Mutating a nanobody against a bleomycin resistance protein

The target was a bleomycin resistance protein from Pseudonocardiaceae. Its site was a patch of beta strands with nearby loops, including a stretch close to the N terminus. All structures and binding effects described here were computed rather than measured.

Target sequence: MADELTIPLLPCPSIDEIASFYEMLGFEITYRQTRPNPHVAVRRDAINLHFFGMDDYDPAQSYSTCLVIVADTNELYEAFAAGMRSVHGKRLIAGIPRMTRPRLRNDRYTGFTVVDPGGNWIRIH

Starting nanobody: QVQLVESGGALVQPGGSLRLSCAASGFTIRLGIARWYRQAPGKEREWVAGMLVVFGSTSYEDSVKGRFTISRDDARNTVYLQMNSLKPEDTAVYYCNVVLRKDYWGQGTQVTVSS

Co-folded model of the target and the binder:
Amino acid sequence: MADELTIPLLPCPSIDEIASFYEMLGFEITYRQTRPNPHVAVRRDAINLHFFGMDDYDPAQSYSTCLVIVADTNELYEAFAAGMRSVHGKRLIAGIPRMTRPRLRNDRYTGFTVVDPGGNWIRIH
Amino acid sequence: QVQLVESGGALVQPGGSLRLSCAASGFTIRLGIARWYRQAPGKEREWVAGMLVVFGSTSYEDSVKGRFTISRDDARNTVYLQMNSLKPEDTAVYYCNVVLRKDYWGQGTQVTVSS
Repeated sequence: MADELTIPLLPCPSIDEIASFYEMLGFEITYRQTRPNPHVAVRRDAINLHFFGMDDYDPAQSYSTCLVIVADTNELYEAFAAGMRSVHGKRLIAGIPRMTRPRLRNDRYTGFTVVDPGGNWIRIH
Repeated sequence: QVQLVESGGALVQPGGSLRLSCAASGFTIRLGIARWYRQAPGKEREWVAGMLVVFGSTSYEDSVKGRFTISRDDARNTVYLQMNSLKPEDTAVYYCNVVLRKDYWGQGTQVTVSS
């Protein structure tokens, strides 16, 4: 395997809010700093995401996205949904943050999207 | 194969200093997040310090801020923990950890702070 590593580094208005959101989804916080530049790193298995804080960033105006390719979209979806139910009592299906659901098609589940508190579209396929 | 090897643990008197080393092989350490943990006898392993190695950014647990400094030497593929003003409560086995695609752990190095 090559040594190169690409890591998405995405904006958010609050690293505390984004950290709590990804912990709910079963991610570990692997690095966190508030100064000089707010930064948080999260990881779940091979999924590594980094976020930087911008005080006046508007999640509703975000065009930030990345694609995450996984072996089993429904398995990951169910884990995320369980996290959402444990914290909010329900899945978050509208607004920011939210999550779509995979559908069964041709004996395979389709992809789904997590829209996180930064307005970032994390597309799982 | 990835390997992490800690060194530098010793017996020191209170107020003393030590520098721990974490040498990486099988990957370039600046690709990861380097972390130091410690475990005292009968206690759970606790996080001490972290470095986002590529940028040199650092973060510390409150009880060690101002006394401990994490640093790197890219040429030696090594991360260090400089420990100053050591106290008996710093006595522990110190572990290096690197976050990449998964966690890699060293075997630990013993630090004992005693009169």

Numbering runs sequentially along each chain, with no antibody scheme. The nanobody began with CDR2 hydrogen bonded along the backbone of target Y31 and R32, flanked by salt bridges to target E28 and R43. Each design was built from the running best, initially this sequence, and compared with it. Below, mutated residues are the binder's and their contact partners are the target's.

The first design was R35->H/L52->F/L100->F. R35 in CDR1 had a salt bridge to E28, L52 in CDR2 lay against Y31 and H39, and L100 in CDR3 grazed L5, R43 and N48. The combination was computed to be strongly unfavorable, with no reliable binding mode. Histidine is shorter than arginine and mostly neutral, so it may have given up the salt bridge.

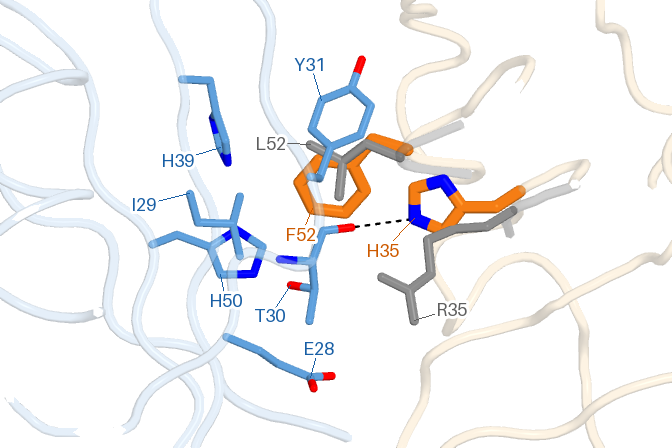
R35->H and L52->F near target E28, Y31 and H39, with old side chains gray, new ones orange and target residues blue. In every panel, a dashed line is a polar contact in that particular model; the text goes by what most predictions agree on, which may be fewer bonds.

V99->P/D103->S changed CDR3, where V99 rested on T30 and R43, and D103 paired with R43 while sitting near the like-charged E28. By the model, binding was about equally likely, and the running best stayed. P99 kept T30, S103 only brushed R43, and binder R35 gained contact with T30 and a hydrogen bond to the I29 backbone. Those gains and relief from charge repulsion may have offset the lost salt bridge.

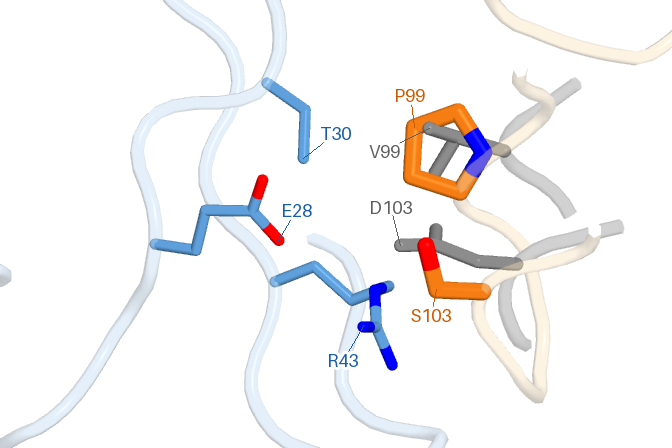
V99->P and D103->S beside target E28, T30 and R43.

In L31->V/R35->M/G50->N, the old residues were CDR1 L31 against D3, R35 paired with E28, and CDR2 G50 just reaching Y31. This design was far less likely to bind, by the model, and had no dependable pose. Methionine cannot form a salt bridge, again suggesting a need for charge opposite E28.

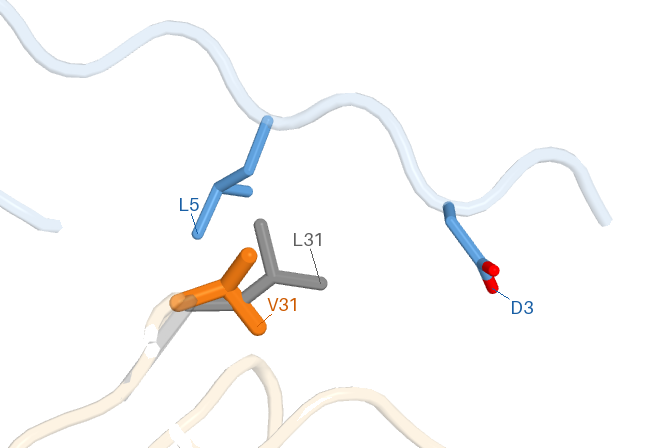
L31->V, overlaid on the earlier pose, near target D3 and L5.

V99->E/L100->Y replaced the valine on T30 and R43 and its lightly touching neighbor. The pair was computed to be very unfavorable, leaving the placement uncertain. Glutamate may have been costly in a packing position near the target's acidic E28.

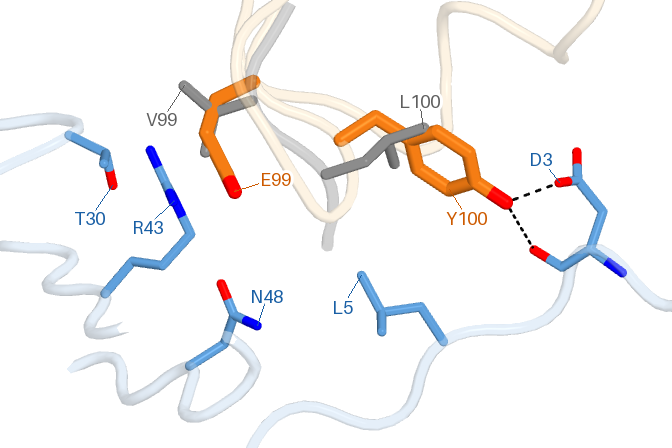
V99->E and L100->Y with target D3, L5, T30 and R43.

G50->R/T58->S/S59->L fell within CDR2. G50 skimmed Y31, T58 bonded to it through the backbone, and S59 packed on it while hydrogen bonding to the R32 backbone. The model made binding much less likely and found no convincing arrangement. Leucine lacks serine's hydroxyl, and arginine may not have fitted in a glycine's space.

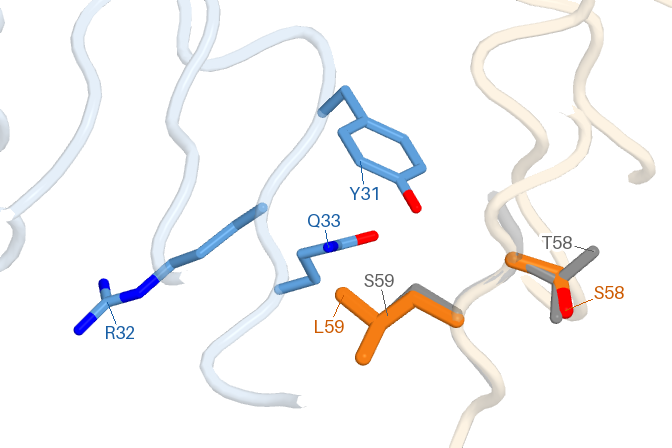
T58->S and S59->L, overlaid on the earlier pose, along target Y31, R32 and Q33.

Next came L31->M/F55->W. L31 touched D3, while F55 in CDR2 had no consistent partner. These mutations were computed to be favorable and became the running best. M31 spread across D3, E4 and L5, and W55 reached L9 and H39. The longer chain and larger ring probably covered more surface, though their contributions were not separated.

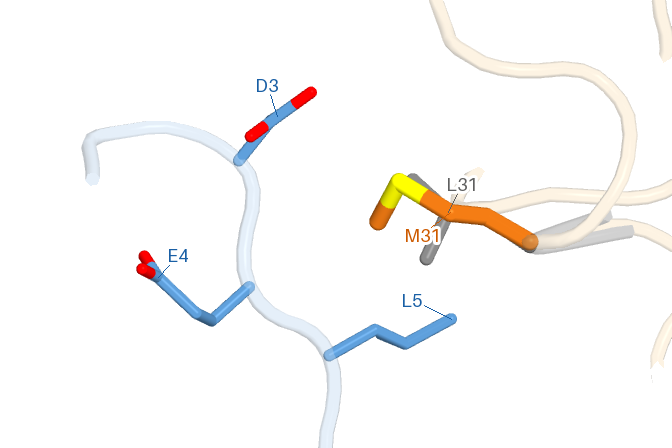
L31->M beside target D3, E4 and L5.

M31->F/I33->N/R101->L altered that methionine, CDR1 I33 on T30 and Y31, and CDR3 R101, which lay on L5 and hydrogen bonded to the E4 backbone. Binding became far less likely, by the model, with no trustworthy pose. Asparagine offers less nonpolar surface than isoleucine, and leucine cannot donate arginine's side-chain hydrogen bond, so either could have contributed.

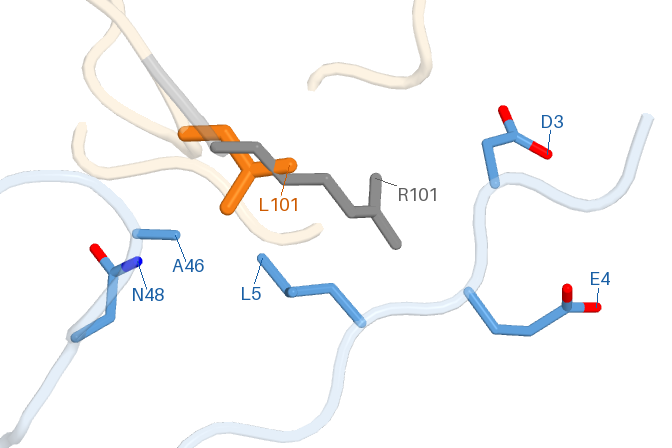
R101->L near target E4, L5 and N48.

R101->K/K102->L changed the same arginine and a lysine that scarcely met R43. The result was computed to be unfavorable. K101 stayed on L5 without the E4 bond, L102 remained peripheral, and binder V99 lost R43. The loop seemed to lose contacts without replacing them, but neither mutation could be blamed alone.

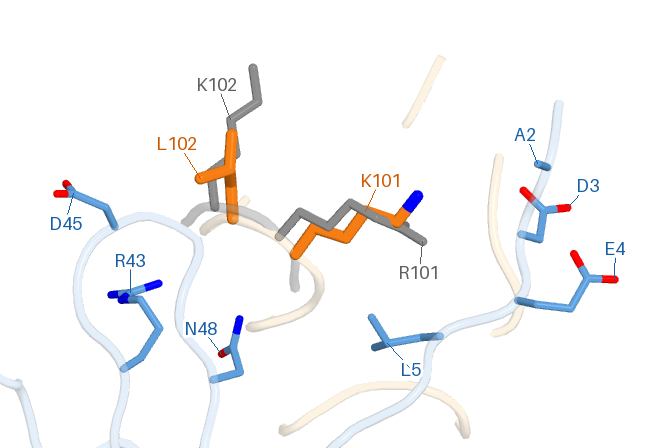
R101->K and K102->L around target E4, L5 and R43.

With V99->K/D103->E, the valine on T30 and R43 and the aspartate paired with R43 were both replaced. The design was much less likely to bind, by the model, and its position was unresolved. Lysine beside target R43 may have been repelled. Since glutamate had also accompanied a large predicted loss, position 99 perhaps disliked either charge.

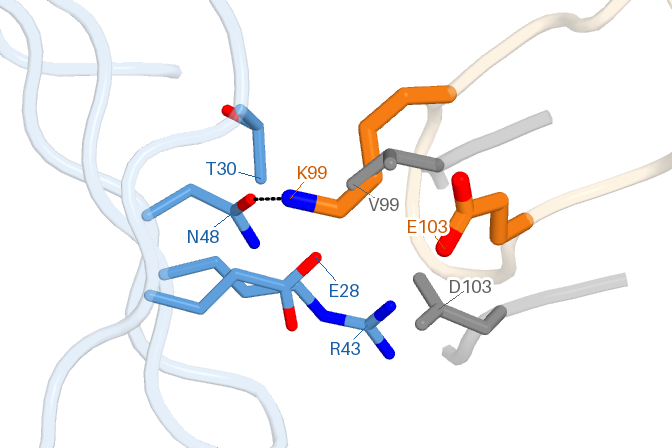
V99->K and D103->E facing target E28, T30 and R43.

I33->N/L52->F involved I33 on T30 and Y31, and L52, which now touched Y31, H39 and H50. This was computed to be markedly unfavorable. Yet both replacements kept their partners, N33 added a hydrogen bond to T30, and binder R35 bonded to the I29 backbone. The contacts did not explain the loss, though burying a polar amide or crowding in a ring could have been costly.

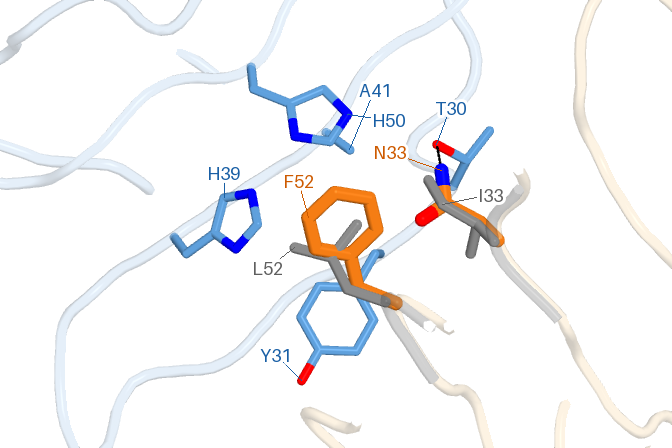
I33->N and L52->F against target T30, Y31, H39 and H50.

I33->F/L52->A/D103->G changed those same two packing residues and the acid paired with R43. By the model, binding was far less likely, and no credible complex emerged. Phenylalanine may have been too bulky and alanine too small around target Y31, while glycine removed the charge.

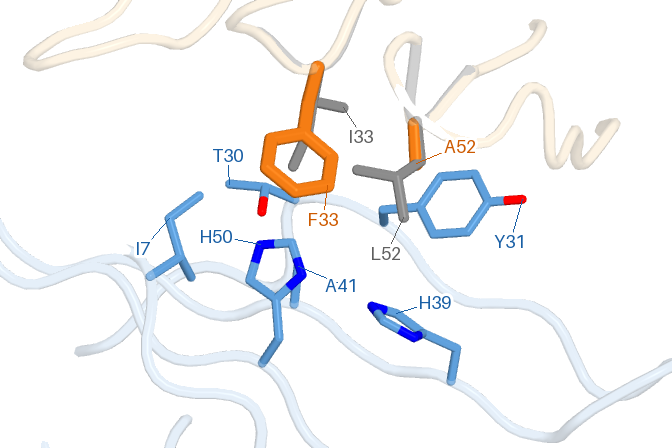
I33->F and L52->A, overlaid on the earlier pose, near target T30, Y31 and H39.

In G50->Y/L52->P, the glycine had barely reached Y31 and the leucine had covered Y31, H39 and H50. The computed effect was strongly unfavorable, without a settled pose. Tyrosine needs much more room than glycine, and proline could have distorted the CDR2 backbone.

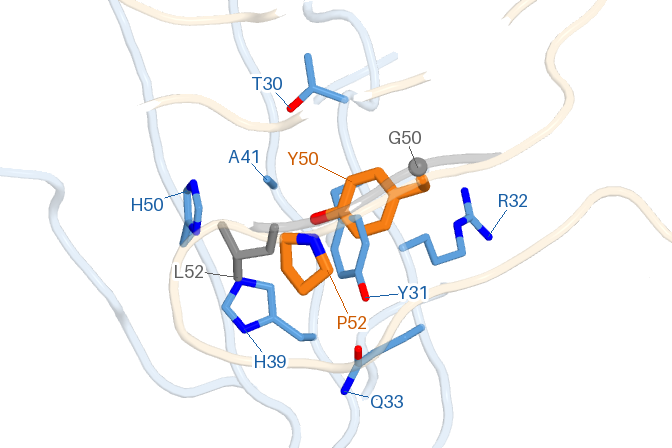
G50->Y and L52->P, overlaid on the earlier pose, by target Y31, H39 and H50.

S57->N/T58->I/V99->F replaced two CDR2 residues with backbone hydrogen bonds to Y31, plus the valine on T30 and R43. The model rated binding much less likely and could not place the nanobody reliably. Backbone bonds need no particular side chain, so crowding or a changed loop shape was a plausible cause.

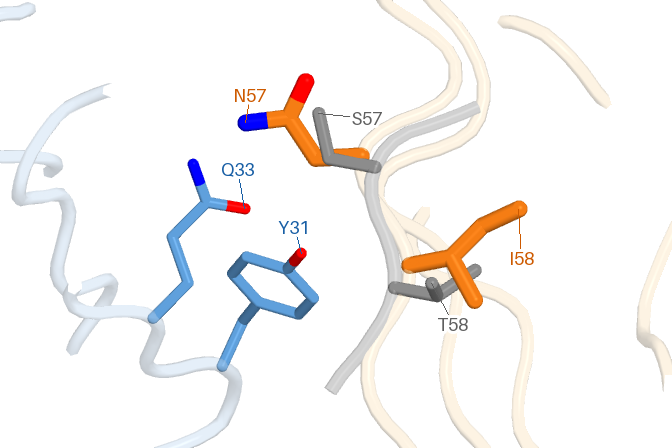
S57->N and T58->I next to target Y31 and Q33.

S57->W/R101->K/D103->E followed. S57 packed on and bonded to Y31, R101 met E4 and L5, and D103 paired with R43. The set was computed to be favorable and was carried forward. W57 kept the backbone bond and covered Y31, Q33, N37 and H39, while binder W55 left H39 and V99 left R43. K101 stayed on L5, both it and binder L100 made backbone hydrogen bonds to N48, and E103 retained the salt bridge, still near E28. The broad indole ring was a likely contributor. Both CDR3 mutations had appeared in earlier predicted losses, suggesting that their accompanying changes mattered.

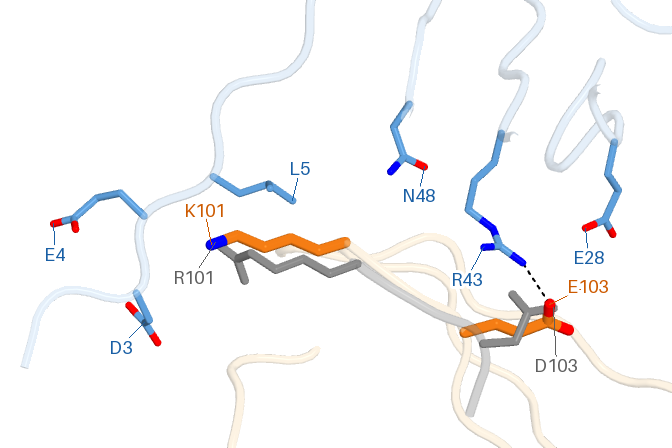
R101->K and D103->E among target L5, E28, R43 and N48.

R35->K/L52->T/E103->D touched the salt bridges to E28 and R43 and the leucine on Y31, H39 and H50. This design was far less likely to bind, by the model, with no secure pose. Charges were preserved and aspartate had served earlier, so suspicion fell on lysine's shorter reach or threonine's smaller, more polar side chain.

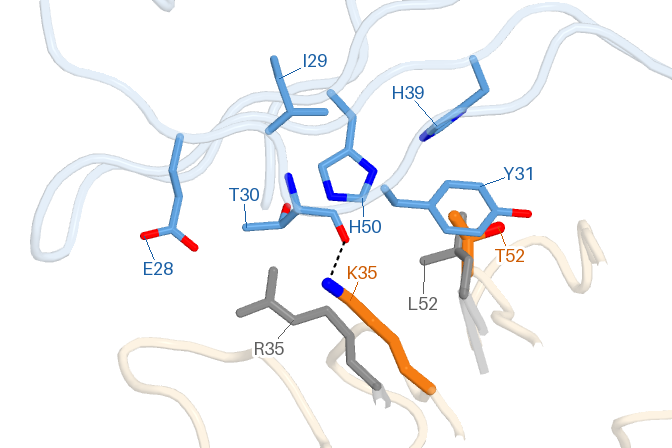
R35->K and L52->T near target E28, Y31, H39 and H50.

W57->M/S59->T changed the tryptophan spanning Y31, Q33, N37 and H39 and the serine bonded to the R32 backbone. It was computed to be heavily unfavorable. M57 lost N37, T59 lost the R32 bond, and binder M31 left D3, although W55 picked up L9. Threonine's extra methyl may have kept its hydroxyl from lining up.

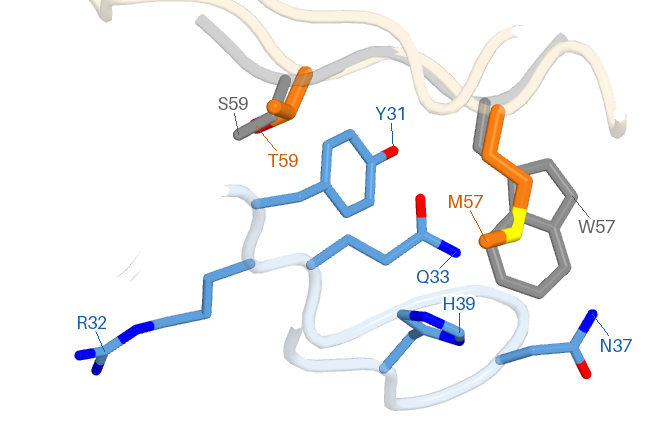
W57->M and S59->T along target Y31, R32, Q33 and N37.

M31->P/W57->S replaced the methionine, by then on D3 and L5, and that same tryptophan. Binding was less likely, by the model. P31 only grazed L5 and S57 kept just its backbone bond to Y31. Binder W55 returned to H39, apparently too little to replace the lost packing.

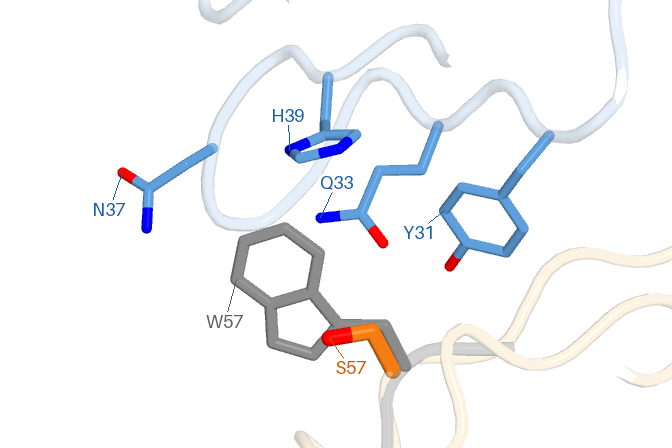
W57->S opposite target Y31, Q33, N37 and H39.

W57->S/E103->S took the tryptophan off its patch around Y31 and the glutamate away from R43. This pair was computed to be unfavorable. S57 again held only the backbone bond, S103 hardly reached R43, and binder W55 regained H39. Serine at 103 had been tolerated in an earlier pair, so the missing tryptophan was the likelier cause.

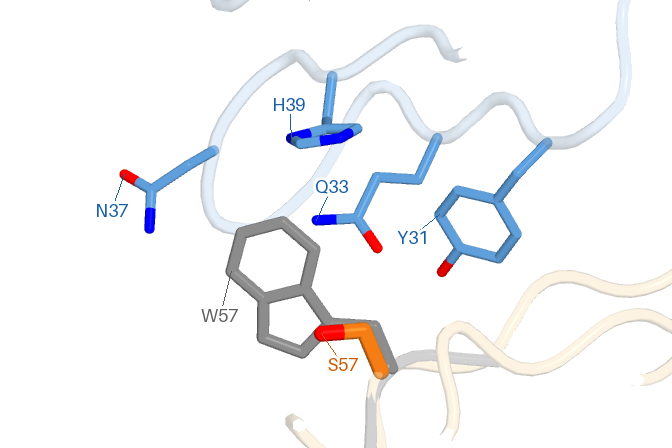
W57->S with target Y31, Q33, N37 and H39.

A34->V/L100->Y changed a CDR1 alanine with no regular target contact and the leucine whose backbone bonded to N48. The design was more likely to bind, by the model, and became the running best. Y100 hydrogen bonded to D3 and lay on L5, plausibly because tyrosine offers both a hydroxyl and a flat ring. V34 made no steady contact, though an indirect effect remained possible. The result also pointed to V99->E as the trouble when this tyrosine first appeared.

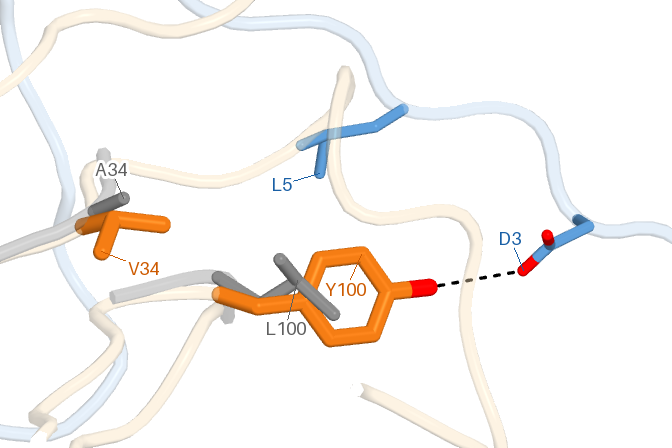
A34->V and L100->Y, with target D3 and L5.

That design was the best overall, carrying L31->M/A34->V/F55->W/S57->W/L100->Y/R101->K/D103->E. By the model, it was far more likely to bind than the start, and its interface was confidently placed.

Final nanobody: QVQLVESGGALVQPGGSLRLSCAASGFTIRMGIVRWYRQAPGKEREWVAGMLVVWGWTSYEDSVKGRFTISRDDARNTVYLQMNSLKPEDTAVYYCNVVYKKEYWGQGTQVTVSS

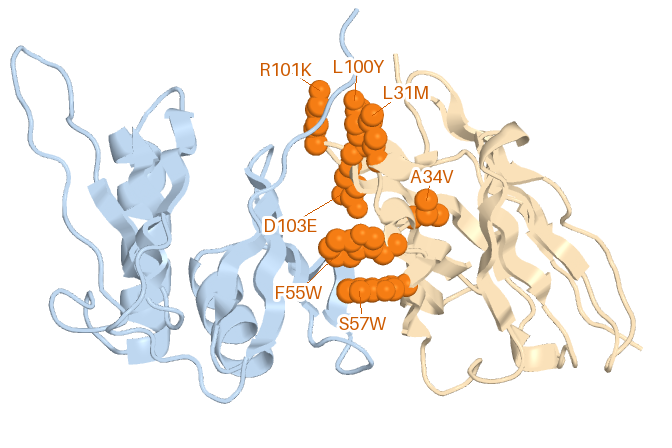
The final complex, with the target pale blue, the binder pale orange and side chains that differ from the start as orange spheres.

The predictions favored a binder built around target Y31, with nonpolar I33 and L52 packing there, backbone bonds from positions 57 and 58, a broad tryptophan at 57, and a small serine at 59 bonding to the target's R32 backbone. They favored binder R35 opposite target E28, while an acid at 103 facing target R43 seemed more dispensable. At the target's D3 and L5, they favored binder M31 and Y100 with a long basic residue at 101. Binder W55 had no steady contact in the end, so its role was uncertain. The changes to avoid, all inferred from combined mutations, were charge or bulk at binder 99, enlarging G50, and replacing I33, R35, L52 or S59.